# Design review: a minibinder for a Finegoldia CDI immunity protein

The starting design is a 78-residue minibinder that pairs its fourth strand with a strand of the target, with loops and a helix making contact alongside. The target is a CDI immunity protein domain-containing protein from Finegoldia, possibly a single domain of it.

Target sequence: MSKFMILPIYYIHNKTTNKGEKTMRDLKIRDEQLLEEALKNNVEGFFQDLQKAFDYGSEDYDEDYFITDDIFDIKVLSDLNKTFFGACYQIAFGGPNIYINTYDNVVEGYWGGTKIIENLEYYLDSLGLDDKFELLETLDDYIEELFECR

Starting design: MAIENPEIEVEVSSDDPDILYIVIIMRDLDNPDPRATVELDITLEKEDGEWQAPSIIEITVPDLEYRPDASELVDLLQ

In silico complex, binder last:
């Protein structure tokens, strides 16, 4: 009697616990995949905007386009001598929140409790955007000039 | 400056005896627009018992027309 009564209860409890853990892991993987897709789409779109703003020789260039109108927030990192270390550009707001951070050299994505942080240069290379990195440096130079004007 | 009647608020906090966080917020007393603000976030660190000059200042300007006001505020820290 005692041998058979203990085994079924233990088996049922272990199955339920393992199922719950798999379900939570599956949901986390899906949320990360959604954020990964959002990150890719927004970074690619932002680089299309950078081409529109700064790629002076291209067909996409628009002299009347001000990319700063489409950036949700800009945080500049400097010292007391106004040495520019870089900026953090918020390129998506509300859900997800996505940032390109040139002083920490990262791309950051946040969606609820899920976050992805990638090295900026490696991430751009993975998207085939490494040859356009100079456009981001141009944005940094533009922002540096704006914040040093007196 | 685009801010004609400035008010400066300073908040200081710490969660470590060797670190101070200083938030300086400038706004226009005559302009209720919450985007008409400039914020500086300064971190001071103590090394070997001595407070160091800030090496990093984070500057937040929600509306870039106020970037000259941010520049003026940084100058006041010197």
């Amino acid at each position: 009697m005692s041998k058979f009564m203990i085994l079924p209860i233990y088996y049922i409890h272990n199955k339920t616990t393992n199922k719950g853990e798999k379900t939570m892991r599956d949901l986390k993987i899906r949320d990360e995949q959604l954020l990964e897709e959002a990150l890719k789409n927004n970074v690619e779109g932002f680089f299309q905007d950078l081409q529109k703003a700064f790629d002076y020789g291209s067909e996409d260039y628009d002299e009347d386009y001000f990319i700063t109108d489409d950036i949700f927030d800009i945080k500049v990192l400097s010292d007391l001598n106004k040495t520019f270390f870089g900026a953090c550009y918020q390129i998506a707001f509300g859900g997800p929140n996505i940032y390109i951070n040139t002083y920490d050299n990262v791309v950051e994505g946040y969606w609820g409790g899920t976050k992805i942080i990638e090295n900026l240069e490696y991430y751009l290379d993975s998207l085939g955007l490494d040859d356009k990195f100079e456009l981001l440096e141009t944005l940094d130079d533009y922002i540096e000039e704006l914040f040093e004007c007196r | 400056m685009a801010i004609e009647n400035p008010e400066i608020e300073v908040e200081v906090s710490s969660d470590d005896p060797d670190i101070l966080y200083i938030v300086i917020i400038m706004r226009d007393l005559d302009n209720p627009d919450p985007r008409a603000t400039v914020e500086l976030d300064i971190t001071l660190e103590k090394e070997d018992g001595e407070w160091q000059a800030p090496s990093i200042i984070e500057i937040t300007v929600p509306d870039l027309e106020y970037r000259p006001d941010a520049s003026e505020l940084v100058d006041l820290l010197q």

All structures and binding changes here come from a computational model, and none is measured.

Binder I57 and I59 form backbone hydrogen bonds with target S78 and V76. Binder P54, I57, L77 and Q78 gather around target L80, while binder I59, V61 and L64 meet target F147. From the helix, binder S71, V74 and D75 engage target K82. Each variant mutates the baseline, meaning the best design so far.

## 1. D75→E

The predicted outcome for D75→E is a loss of affinity. In the baseline, binder D75 forms salt bridges from the helix to target K82 and R150. Glutamate keeps the charge but adds a methylene, and the variant cannot be placed reliably. Reach may therefore matter as well as charge.

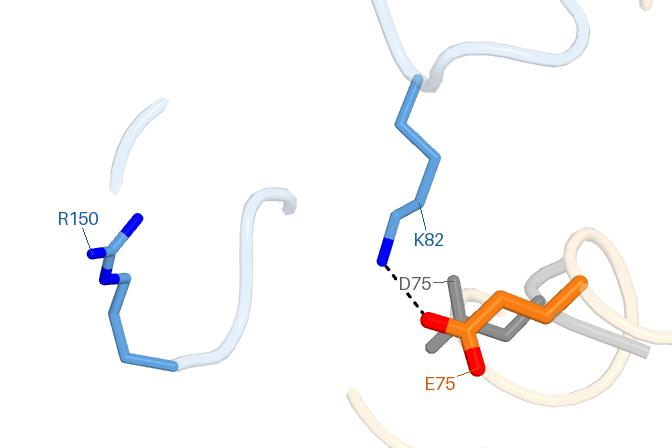
D75→E beside target K82 and R150, with the old side chain gray, the new one orange and target residues blue. These views use one predicted model apiece and draw its polar contacts as dashes; the text counts only contacts that most of the models share.

## 2. I57→H

Modelled affinity for the target is reduced after I57→H. Binder I57 sits in the pairing strand, bonded to the backbone of target S78 and resting against target D79 and L80. Histidine yields no dependable pose, and its polar ring is plausibly a poorer partner for the target leucine.

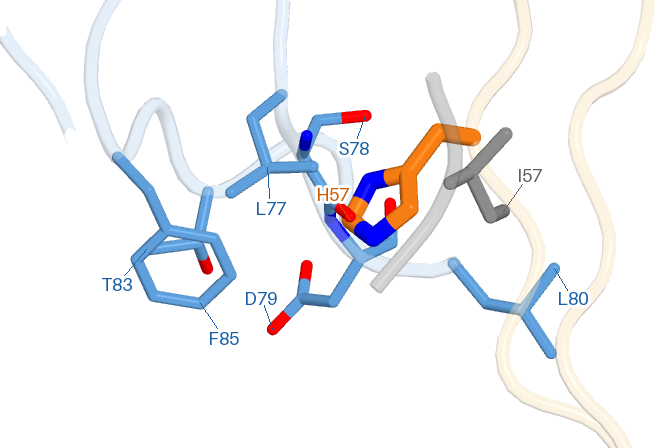
I57→H laid onto the baseline pose, near target S78, D79 and L80.

## 3. P54→Q

P54→Q is predicted to be unfavorable for binding. Binder P54 touches target L80 from a loop, and with glutamine the binding geometry is uncertain. Proline restricts the backbone and offers a small nonpolar surface, either of which the loop may need.

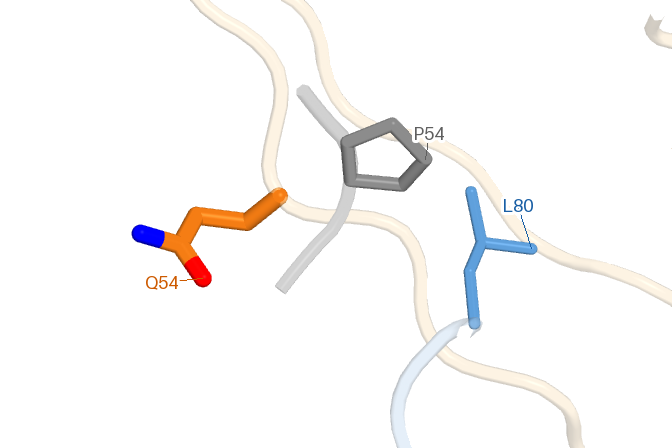
P54→Q with target L80.

## 4. I57→Q

The computed call on I57→Q is worse. Glutamine puts a flexible amide where isoleucine meets target D79 and L80, and no reliable complex emerges. It could in principle keep the backbone bond to target S78, which suggests that the side chain matters too.

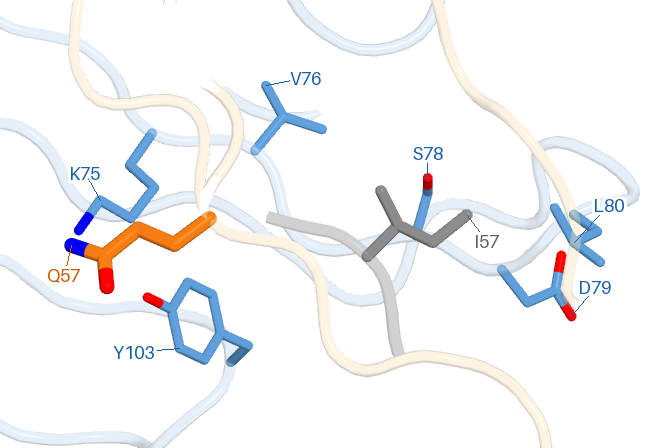
I57→Q laid onto the baseline pose, near target V76, S78, D79 and L80.

## 5. L77→R

For the L77→R variant, the expected strength of binding shrinks. Binder L77, in the helix, lies against target L80. Arginine leaves the pose unresolved, perhaps because it brings a charge into a nonpolar contact between leucines.

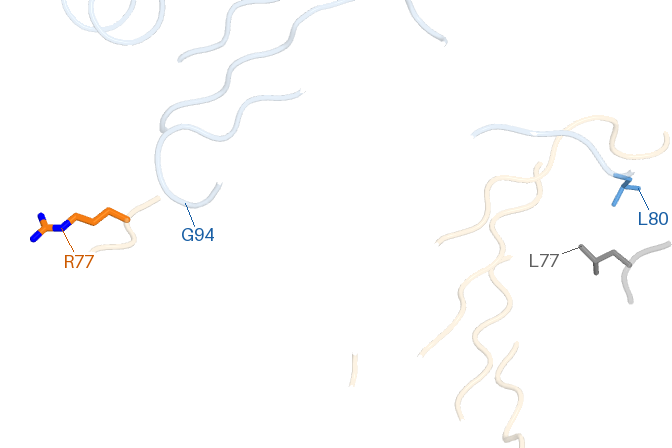
Binder L77→R laid onto the baseline pose, with target L80 and G94.

## 6. I59→K

I59→K brings a predicted loss of affinity. Binder I59 pairs with the backbone of target V76 and leans on target F147. The lysine variant has no trustworthy placement, and the cost of burying a charge between strand and aromatic ring is a likely reason.

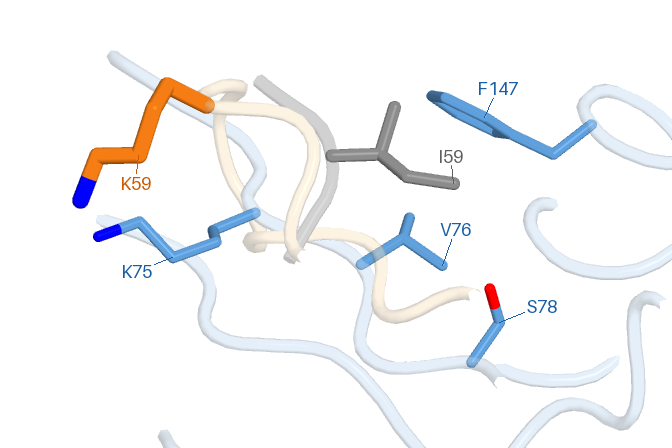
I59→K laid onto the baseline pose, near target V76 and F147.

## 7. P54→F

After P54→F, computed affinity is reduced. Phenylalanine offers target L80 more nonpolar surface than proline does, yet the model settles on no clear arrangement. Together with the glutamine result, this points to proline's compactness or rigidity more than to hydrophobicity alone.

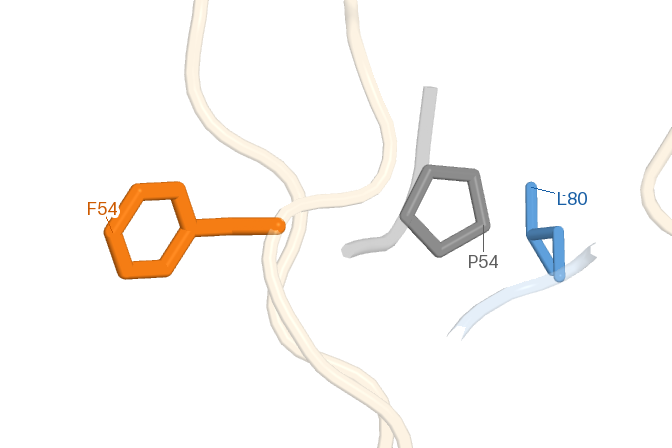
P54→F with target L80.

## 8. I57→R

I57→R is modelled as unfavorable for binding. Arginine might seem a match for target D79, which isoleucine touches, but there is no reliable pose to support a salt bridge. A long, charged side chain probably suits neighboring target L80 poorly. The starting design remains the baseline.

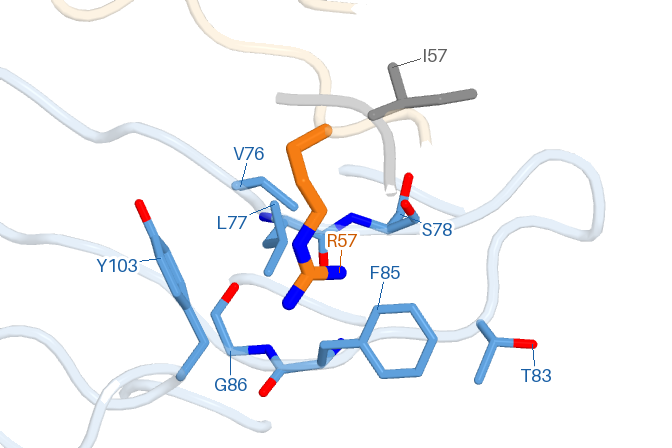
I57→R laid onto the baseline pose, near target L77, S78 and F85.

## 9. I56→L

The computed call on I56→L is far better. In the loop before the pairing strand, isoleucine contacts target L77, whereas leucine reaches both target L77 and F85. Moving the branch outward appears to fit this hydrophobic patch better.

Elsewhere, binder E58 gains a hydrogen bond to target Y103 and leaves target L77, while binder I59 loses contact with target F147. L56 is carried forward in the new baseline.

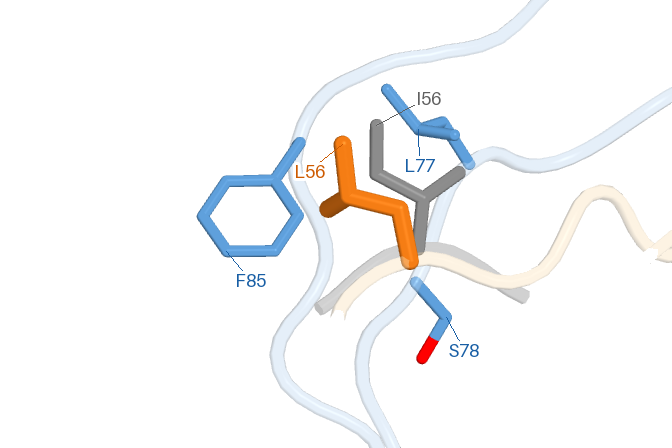
I56→L with target L77, S78 and F85.

## 10. R67→L

With R67→L, the predicted strength of binding grows. The loop arginine hydrogen-bonds to the backbone of target L146 and lies against target L146 and F147. Leucine keeps the F147 contact, adds target V76 and bonds through its own backbone to target R150. A compact nonpolar group seems better suited to this hydrophobic surface.

Binder E58 gains a salt bridge to target K75, and binder I59 and T60 pick up target V76 and D73, respectively. Hydrogen bonds from binder R35 to target F72 and from binder E58 to target Y103 disappear, as does binder V61's contact with target F147. The baseline now carries I56→L/R67→L.

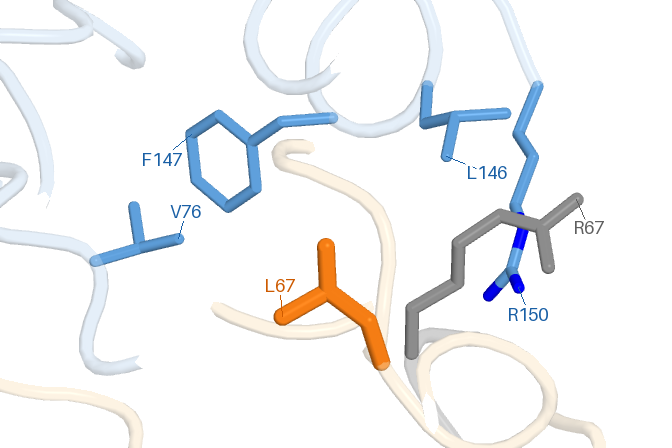
R67→L with target V76, L146, F147 and R150.

## 11. I57→S

The predicted outcome for I57→S is a large loss of affinity. The variant cannot be positioned with confidence. Small, polar serine presumably lacks the surface that isoleucine presents to target D79 and L80, and it favors strands less strongly.

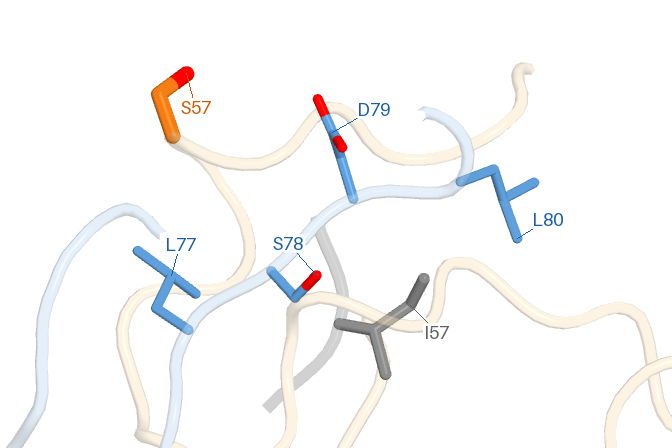
I57→S laid onto the baseline pose, near target S78, D79 and L80.

## 12. I57→L

Modelled affinity falls after I57→L. Leucine preserves the backbone bond to target S78 and the contact with target L80, but no longer touches target D79. Binder L67 also loses target V76. Since the two side chains are isomers, shape is the likely difference.

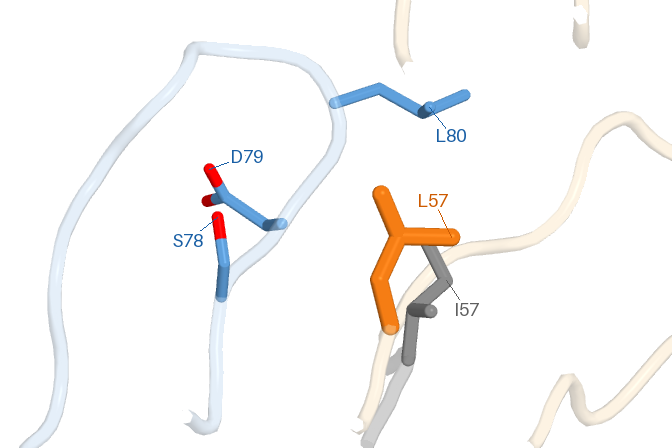
I57→L with target S78, D79 and L80.

## 13. I57→Y

I57→Y is expected to be unfavorable for binding. Like leucine, tyrosine holds target S78 and L80 but gives up D79. Binder P54 and I59 lose their packing against target L80 and V76, and the salt bridge to target K75 breaks. New contacts with target F72, L146 and F147 apparently do not compensate.

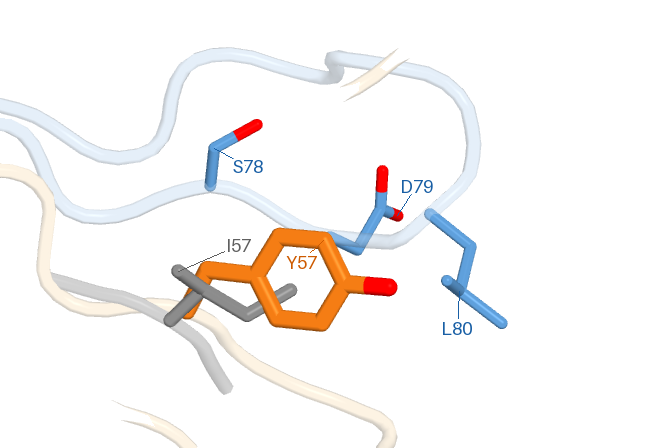
I57→Y with target S78, D79 and L80.

## 14. I57→R

On the I56→L/R67→L baseline, the computed call on I57→R is far worse. Isoleucine's contacts with target S78, D79 and L80 again give way to an uncertain pose. The gains at other positions do not appear to make room for a charge here.

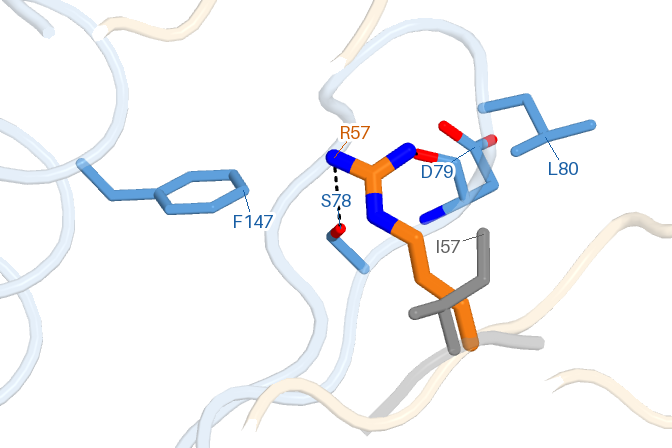
I57→R with target S78, D79, L80 and F147.

## 15. T60→K

For T60→K, the predicted strength of binding shrinks sharply. Threonine touches target D73 from the pairing strand. Lysine keeps that contact, adds a salt bridge to it and reaches target K75, so the local contacts alone do not explain the drop.

Possible causes include repulsion from target K75, the removal of a strand-favoring residue, and the loss of backbone hydrogen bonds from binder L64 and E65 to target R150.

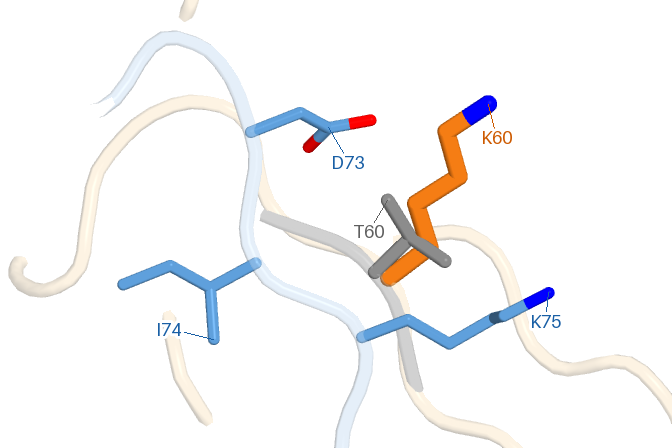
T60→K with target D73, I74 and K75.

## 16. A70→Y

A70→Y gives a large predicted loss of affinity. The helix alanine sits against target K82 and F147, with a backbone hydrogen bond to the latter. Tyrosine touches both and adds a hydrogen bond to target S78, but loses the backbone bond.

Although binder V61 and L67 gain contacts, binder E58 loses its salt bridge, and binder I59 and T60 lose packing against target V76 and D73. The ring may be wedging a close interface apart.

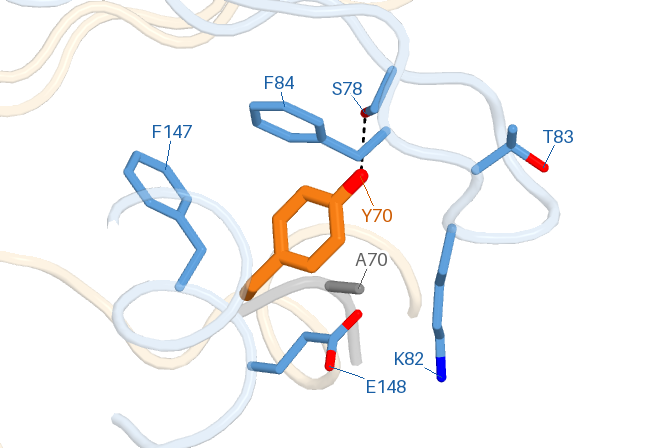
A70→Y with target S78, K82 and F147.

## 17. I59→F

Computed affinity is greatly reduced after I59→F. Phenylalanine retains isoleucine's contacts with target V76 and F147, so the difference shows elsewhere. The salt bridge to target K75, the contact with target D73 and binder L64's bond to target R150 are lost, while contacts form with target Y103, L146 and the F147 backbone. The extra bulk plausibly shifts the strand.

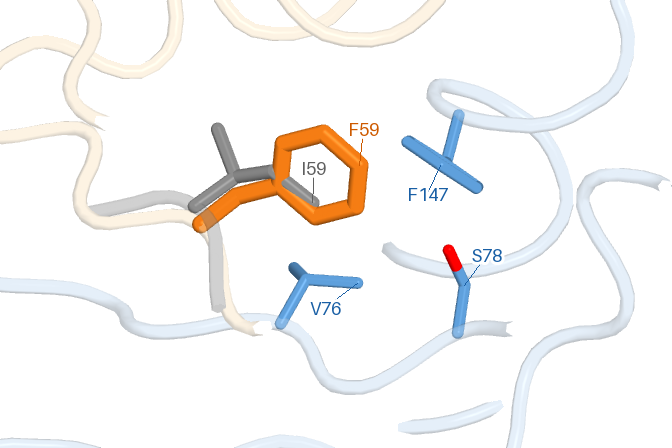
I59→F with target V76, S78 and F147.

## 18. L64→V

L64→V is predicted to be favorable for binding. The loop leucine touches target T68, I74, I143 and L146, and its backbone bonds to target R150. Valine keeps only target T68 and L146, so these contacts do not explain the gain. V64 is carried forward.

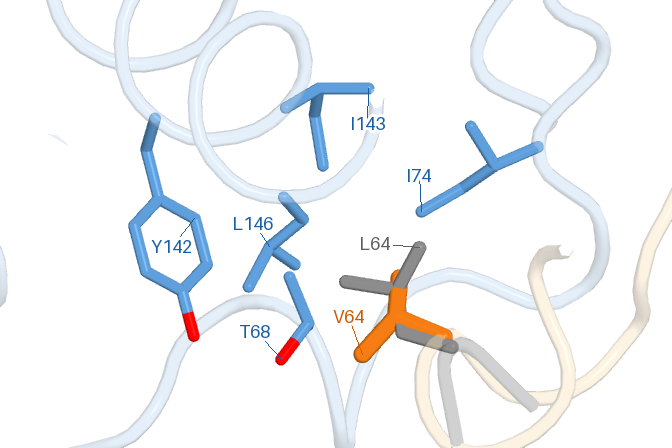
L64→V with target T68, I74, I143 and L146.

## The best design and what the target favors

The best design carries I56→L/L64→V/R67→L. It is predicted to bind far better than the start, with a confidently modelled interface.

Final sequence: MAIENPEIEVEVSSDDPDILYIVIIMRDLDNPDPRATVELDITLEKEDGEWQAPSLIEITVPDVEYLPDASELVDLLQ

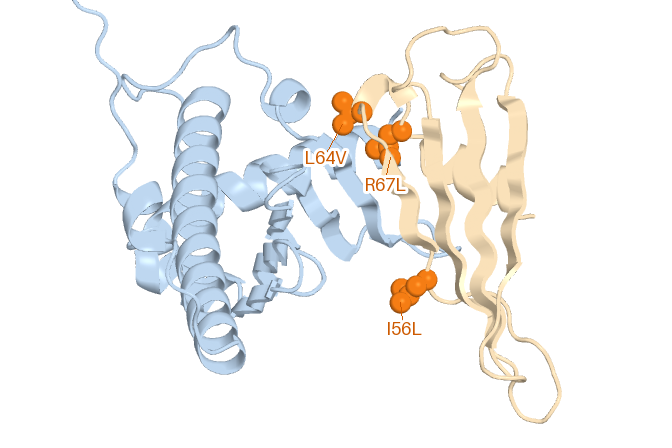
The final complex, with the target pale blue, the binder pale orange and the side chains of I56→L/L64→V/R67→L as orange spheres.

The predictions favor a binder strand whose positions 57, 59 and 61 pair with the backbone of target S78, V76 and I74. Isoleucine, nonpolar and β-branched, outranks every alternative tried at 57 and 59, and threonine outranks lysine at 60. In the flanking loops, they favor leucine at 56 against target L77 and F85, leucine at 67 against target V76 and F147, and the smaller valine at 64.

They also favor keeping binder P54 and L77 around target L80, a small alanine at 70 where the helix approaches target F147, and aspartate over glutamate at 75. They argue against polar or charged replacements at binder 54, 57, 59 and 77, and against aromatic bulk at 54, 57, 59 and 70. An added salt bridge or hydrogen bond can come with weaker predicted binding, so the fit of the whole strand and its neighbors deserves priority.